An arginine on a strand of the target is the most distinctive residue of this site: its long, charged side chain offers both a surface to pack against and a partner for a salt bridge. The target is an EthD domain-containing protein from the Terrabacteria group, and the binder is a 124-residue nanobody. All complexes here are computer models, and the outcomes are predicted from them rather than measured.

Target sequence: MIKYIALYRKPADAEAFDEAYFASHLPIAAKTPGLLRAEVAKVSRVFVPGFLGEQEPHLVAEMYFESEQALKAAFASPEWQAAGANLTEIGGMDLVAMFAAEVVEG

Starting nanobody: QVQLVESGGGLVQAGDSLRLACAASGITRSLLTMGWFRQAPGKEREYIARIDTRAGDTYYADSVKGRYTISRDNAKNTAYLQMNSLKPEDTANYYCAAARAIVTVDDEGYYDYWGQGTQVTVSS

Residues are numbered sequentially along each chain, not by an antibody scheme. The arginine is target Arg37, met by Ala101, Tyr110 and Asp112 of the binder's CDR3 loop. The same loop makes backbone hydrogen bonds to target Leu36 and Ala38, while CDR2 lies against a helical stretch carrying target Phe22, Pro27 and Lys31. Each mutant is made from the working design, meaning the best so far, and mutations always refer to the binder.

## Mutant 1: R54E/I102K

R54E/I102K scores far below the starting design. Binder Arg54 originally rests against target Phe22, while Ile102 contacts target Leu26 and Ala30 and pairs its backbone with Ala38. The mutant cannot be placed reliably on the target. A lysine on that nonpolar patch is a plausible cause, but its effect cannot be separated from the charge reversal at position 54.

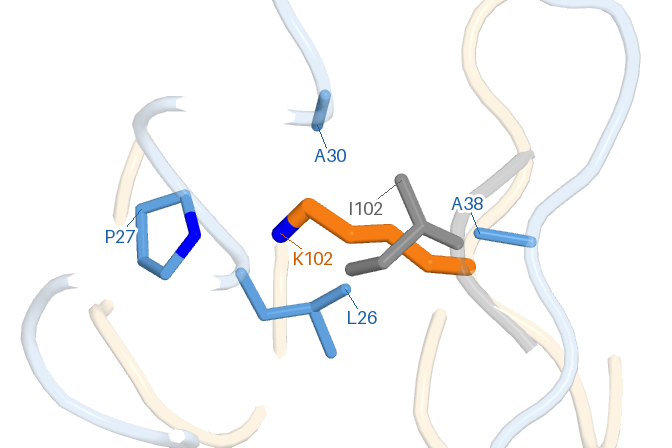
I102K beside target Leu26, Pro27, Ala30 and Ala38, with the old side chain gray, the new one orange and target residues blue. Each close-up shows one of several predicted models, with close polar atoms joined by dashes; only those that persist from model to model count as bonds in the text.

## Mutant 2: A101M

A101M is predicted to destabilize the complex severely. The binder's alanine fits against target Arg37 and Glu39, and with methionine no dependable binding mode emerges. There is probably room for a methyl group here and little more.

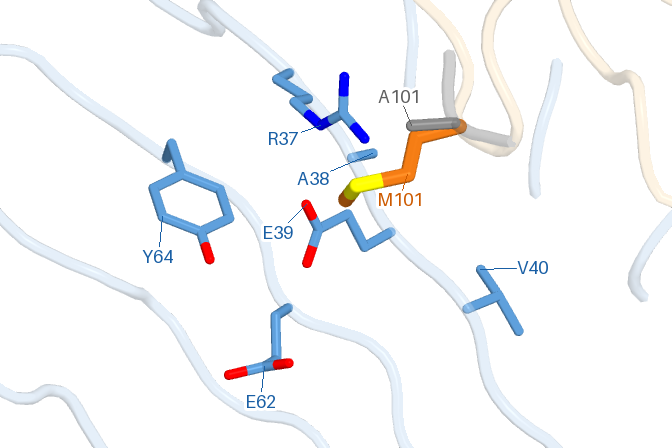
A101M laid onto the earlier design's pose, near target Arg37, Glu39, Glu62 and Tyr64.

## Mutant 3: Y110I

With Y110I, the nanobody falls far below the working design. Binder Tyr110 lies across target Leu36 and Arg37, and its backbone hydrogen-bonds to that arginine. Isoleucine leaves the pose uncertain, suggesting that a short, branched side chain cannot replace the broad ring, even though it is hydrophobic.

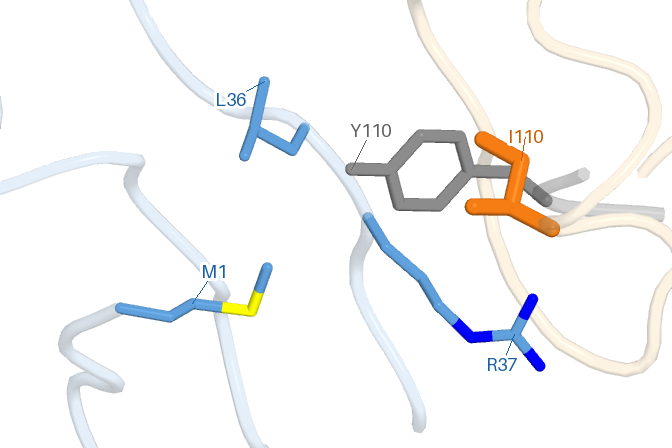
Y110I with target Met1, Leu36 and Arg37.

## Mutant 4: A101L

A101L also scores far below the working design. Alanine's fit against target Arg37 and Glu39 gives way to a complex with no trustworthy arrangement. Branched leucine fares like flexible methionine, which points to size as the shared problem.

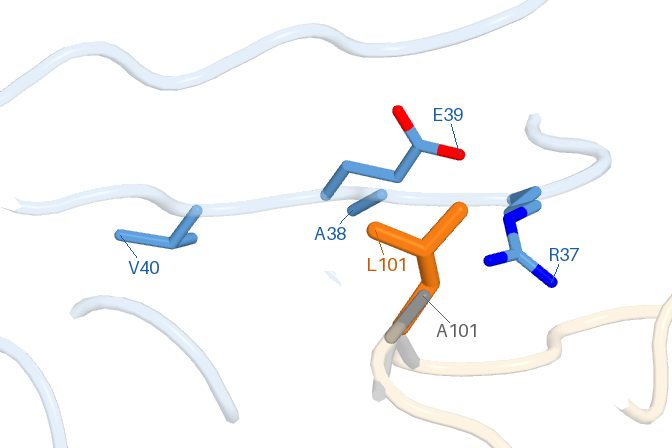
A101L superimposed on the earlier design's pose, beside target Arg37, Ala38, Glu39 and Val40.

## Mutant 5: I102R

A large destabilization is predicted for I102R. Where isoleucine covers target Leu26 and Ala30, arginine yields no well-defined complex. This time position 102 changes alone, supporting the idea that a long, charged side chain suits this nonpolar surface poorly.

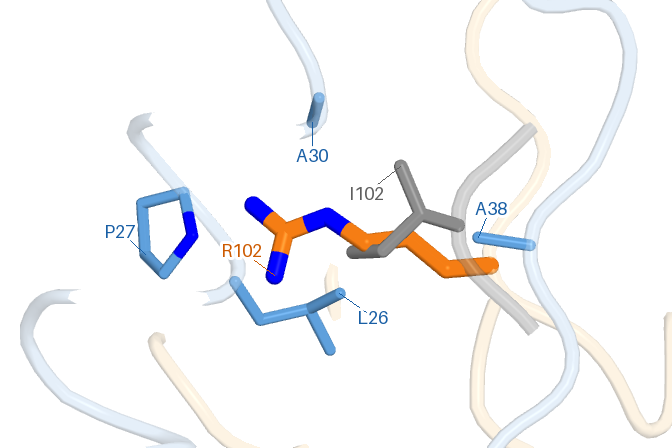
I102R among target Leu26, Pro27, Ala30 and Ala38.

## Mutant 6: T104N

T104N is predicted to stabilize the complex, and this mutant becomes the working design. In CDR3, threonine hydrogen-bonds to the backbone of target Leu35 and Leu36 and leans on Leu35. Asparagine bonds instead to the backbone of Ala30 and Leu35, while the main-chain pairing with Leu36 survives. Its amide reaches farther than a hydroxyl, and may help by tying the binder to both the target's helix and the loop that follows.

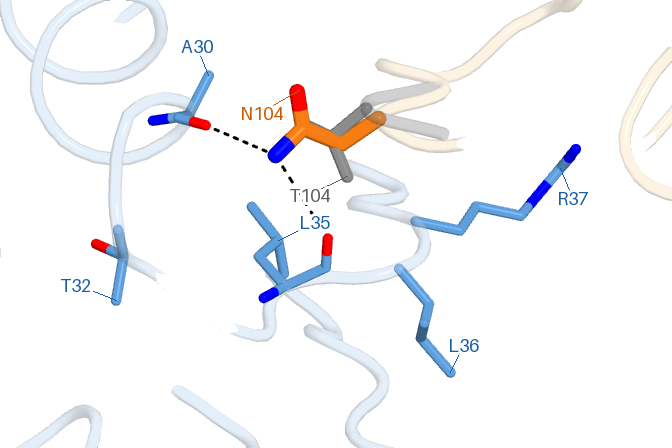
T104N with target Ala30, Thr32, Leu35 and Leu36.

## Mutant 7: E108G

E108G scores about level with the working design and is not kept. Neither glutamate nor glycine makes lasting contact with the target from this CDR3 position, so removing the side chain appears to cost little.

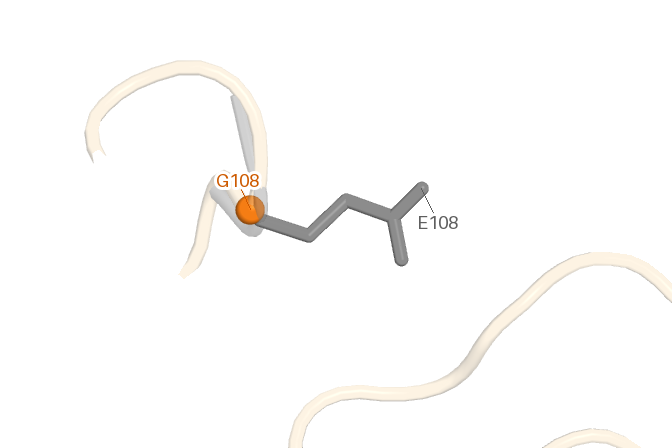
E108G, with no target residue close enough to be drawn.

## Mutant 8: I102L

I102L scores below the working design. Leucine keeps the backbone hydrogen bond to target Ala38 and still touches Leu26 and Ala30, but loses the packing against Ala38 that isoleucine now has. Since the two are isomers, shape is the likely explanation: isoleucine branches closer to the backbone, where it can fill space beside the strand.

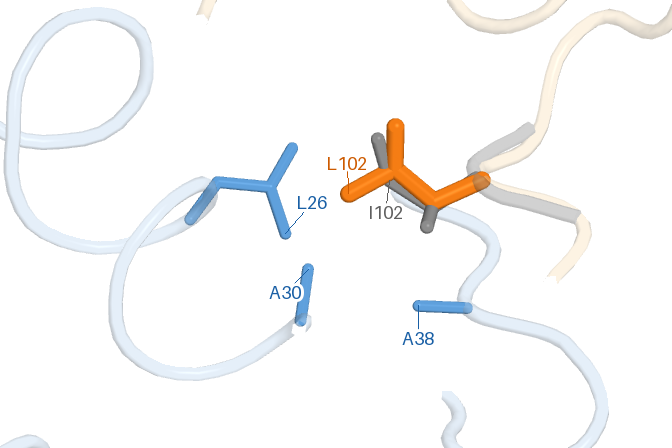
I102L next to target Leu26, Ala30 and Ala38.

## Mutant 9: D57N

D57N leaves predicted stability essentially unchanged, so aspartate stays. Its salt bridge from CDR2 to target Lys31 is exchanged for a hydrogen bond to the backbone of Pro27, and binder Asn104 gains packing against target Leu35. These gains may offset the lost charge pair.

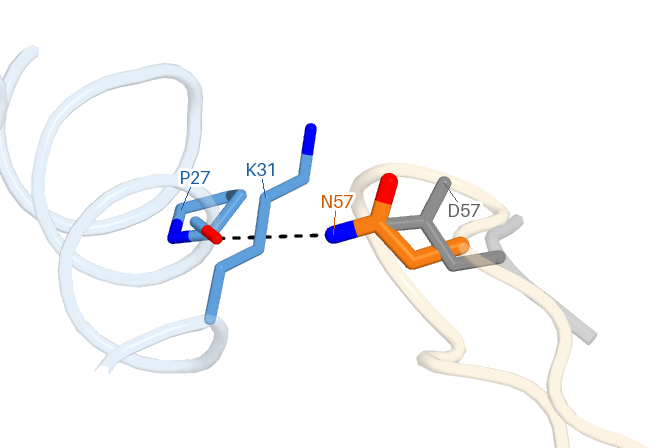
D57N with target Pro27 and Lys31.

## Mutant 10: D112Q

D112Q is predicted to destabilize the complex greatly. Binder Asp112 forms a salt bridge with target Arg37, and the longer, neutral glutamine leaves no reliable pose. Compare the previous mutant: both replace an acid with an amide, yet the charge pair with Arg37 seems much harder to do without.

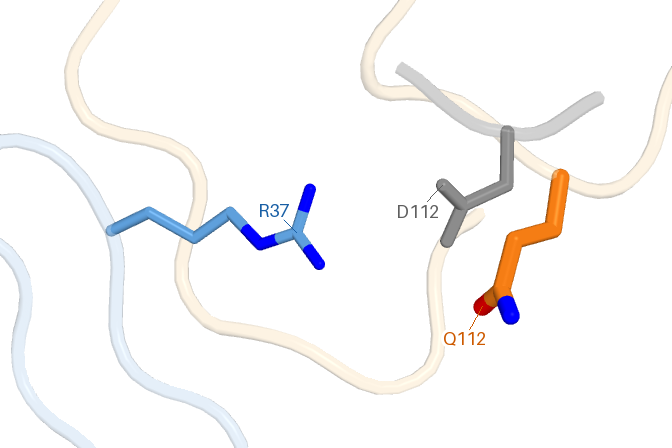
D112Q beside target Arg37.

## Mutant 11: I102W/Y110Q

The double mutant I102W/Y110Q scores far below the working design. It replaces both the isoleucine against target Leu26, Ala30 and Ala38 and the tyrosine over Leu36 and Arg37, and its placement is unresolved. Tryptophan may be too bulky, or glutamine a poor substitute for a ring, or both.

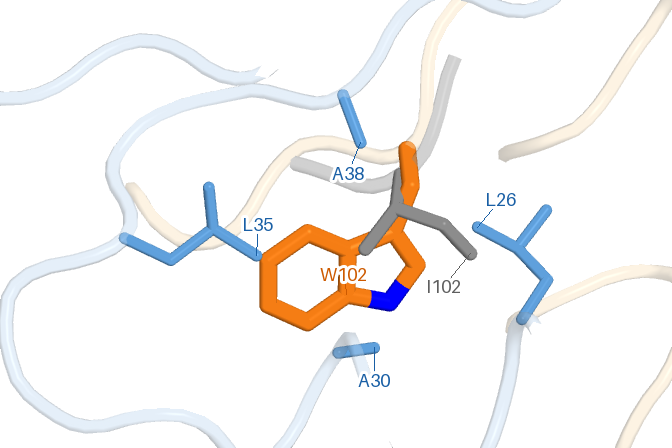
I102W with target Leu26, Ala30, Leu35 and Ala38.

## Mutant 12: Y110K

Y110K brings a steep loss of predicted stability. Tyrosine's contacts with target Leu36 and Arg37 have no clear counterpart, since the mutant does not dock convincingly. Lysine, like isoleucine and glutamine, lacks a flat aromatic face, and its positive charge near Arg37 could add a further penalty.

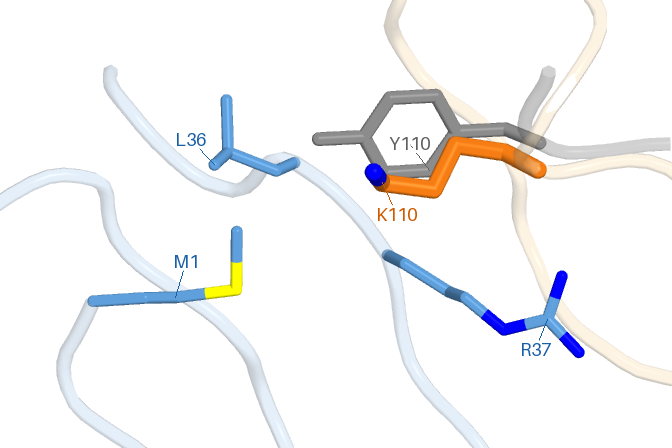
Y110K near target Met1, Leu36 and Arg37.

## Mutant 13: V103A/D112K

V103A/D112K lands far below the working design, with no credible pose. Binder Val103 only grazes target Leu36 and Arg37, whereas Asp112 pairs with the arginine's charge. Reversing that attraction is the likelier cause, given D112Q, although V103A is not tested alone.

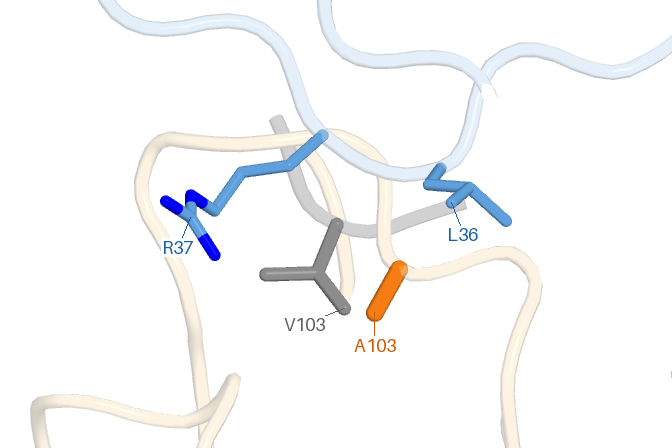
V103A beside target Leu36 and Arg37.

## Mutant 14: D52W

D52W is predicted to stabilize the complex strongly and joins T104N in the working design. The short aspartate in CDR2 scarcely reaches target Pro27, while tryptophan spreads over Pro27, Ala30 and Lys31. Proline, alanine and the hydrocarbon stem of lysine offer a largely nonpolar surface, and the indole ring probably helps by covering it.

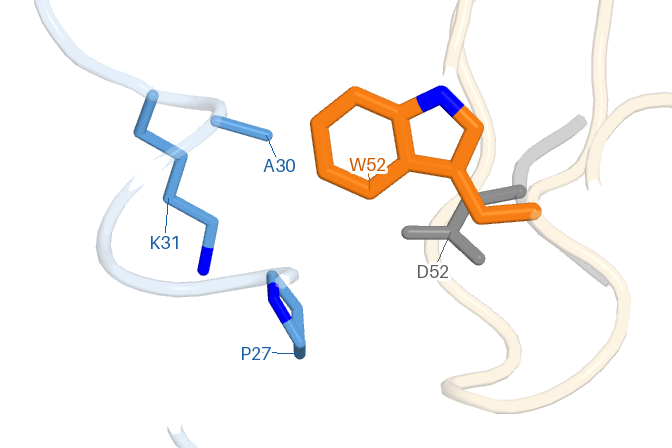
D52W with target Pro27, Ala30 and Lys31.

## Mutant 15: I102F

I102F scores below the new working design. In this background, isoleucine packs against target Leu26, while phenylalanine reaches Pro27 and Ala30 as well; both keep the backbone bond to Ala38. The wider contact does not explain the decline. The ring might crowd binder Trp52, which uses the same surface.

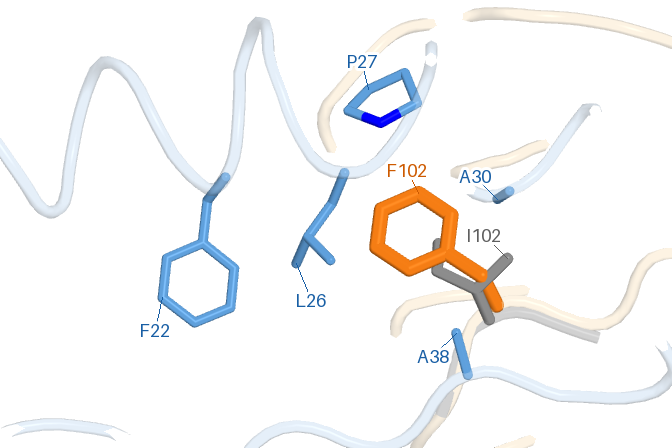
I102F among target Phe22, Leu26, Pro27, Ala30 and Ala38.

## Mutant 16: V105L

For V105L, the prediction is a much less stable complex. Valine and leucine both sit against target Leu36, so the contacts leave this large effect unexplained. The longer side chain might disturb the shape of CDR3.

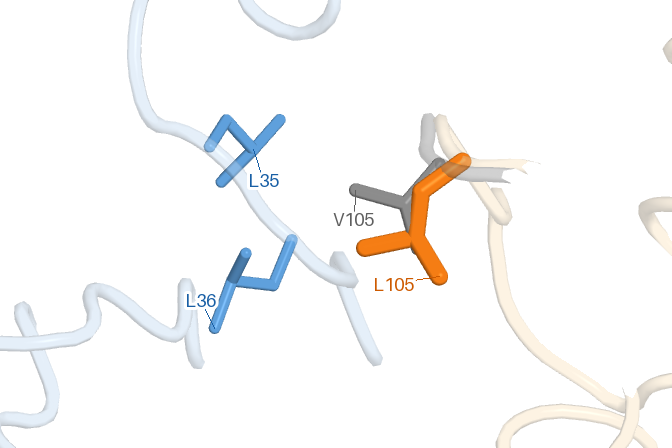
V105L next to target Leu35 and Leu36.

## Mutant 17: I102Q/D112Q

I102Q/D112Q scores far below the working design and gives no dependable structure for the complex. A polar amide replaces the isoleucine on target Leu26, and the acid paired with target Arg37 disappears. D112Q is already very damaging alone, so this result says little about glutamine at position 102.

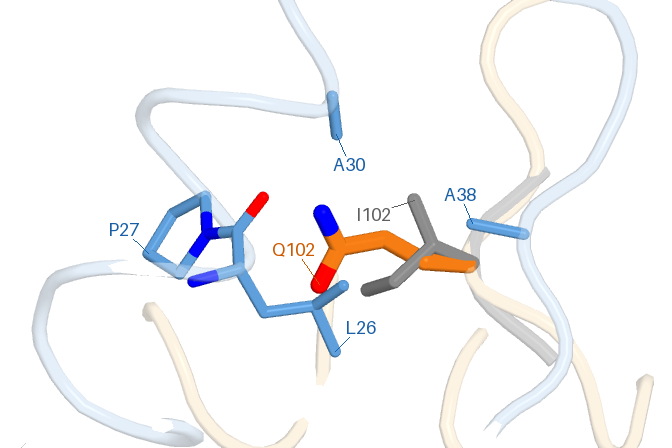
I102Q laid onto the earlier design's pose, with target Leu26, Pro27, Ala30 and Ala38.

## Mutant 18: A55S/E108G

A55S/E108G scores above the working design, and both mutations are kept. Binder Ser55 rests on target Pro27 just as alanine does, and position 108 still has no persistent target contact, so the contacts offer no explanation. E108G is neutral alone in an earlier background, but A55S is never isolated, and the gain belongs to the pair.

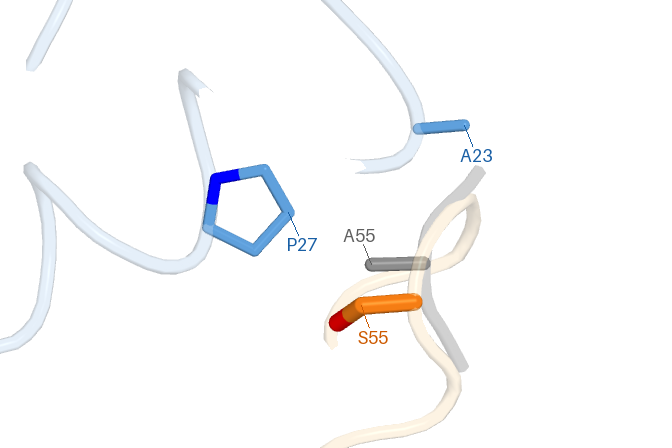
A55S beside target Ala23 and Pro27.

## What the target wants from a binder

The best design overall is D52W/A55S/T104N/E108G, which scores far above the starting nanobody and has a confidently modeled interface.

Final sequence: QVQLVESGGGLVQAGDSLRLACAASGITRSLLTMGWFRQAPGKEREYIARIWTRSGDTYYADSVKGRYTISRDNAKNTAYLQMNSLKPEDTANYYCAAARAIVNVDDGGYYDYWGQGTQVTVSS

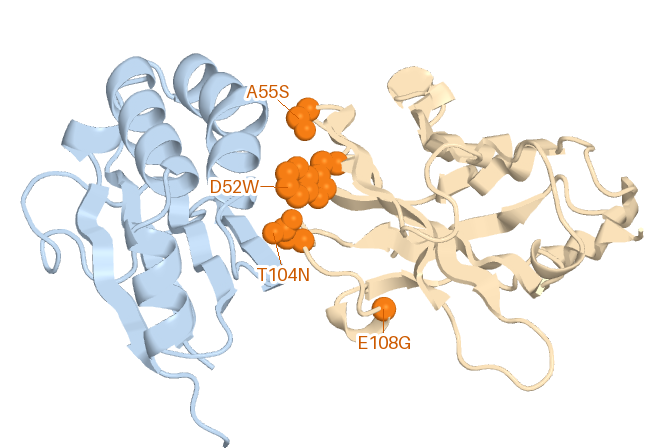
The whole final complex, with the target pale blue, the binder pale orange and the side chains that differ from the start as orange spheres.

Along the target's strand, the predictions favor a closely fitted CDR3 around Leu36 and Arg37. The binder does best with an aspartate at 112 for the salt bridge, an aromatic tyrosine at 110, a small alanine at 101 and a compact valine at 105. Between strand and helix, isoleucine is the preferred residue among those tried at 102, and asparagine at 104 supplies hydrogen bonds to the target's backbone.

On the helix, the predictions favor a large aromatic side chain, tryptophan, at binder position 52, covering target Pro27, Ala30 and Lys31. Position 57 accepts aspartate or asparagine, and Ser55 with Gly108 is favored as a pair. Binder Arg54 touches target Phe22 and forms a salt bridge with Glu19 in the final model, though its own contribution is untested.

The changes to avoid, by these predictions, are added bulk at binder positions 101 and 105, positive charge or a different shape at 102, loss of the ring at 110 and loss of the negative charge at 112.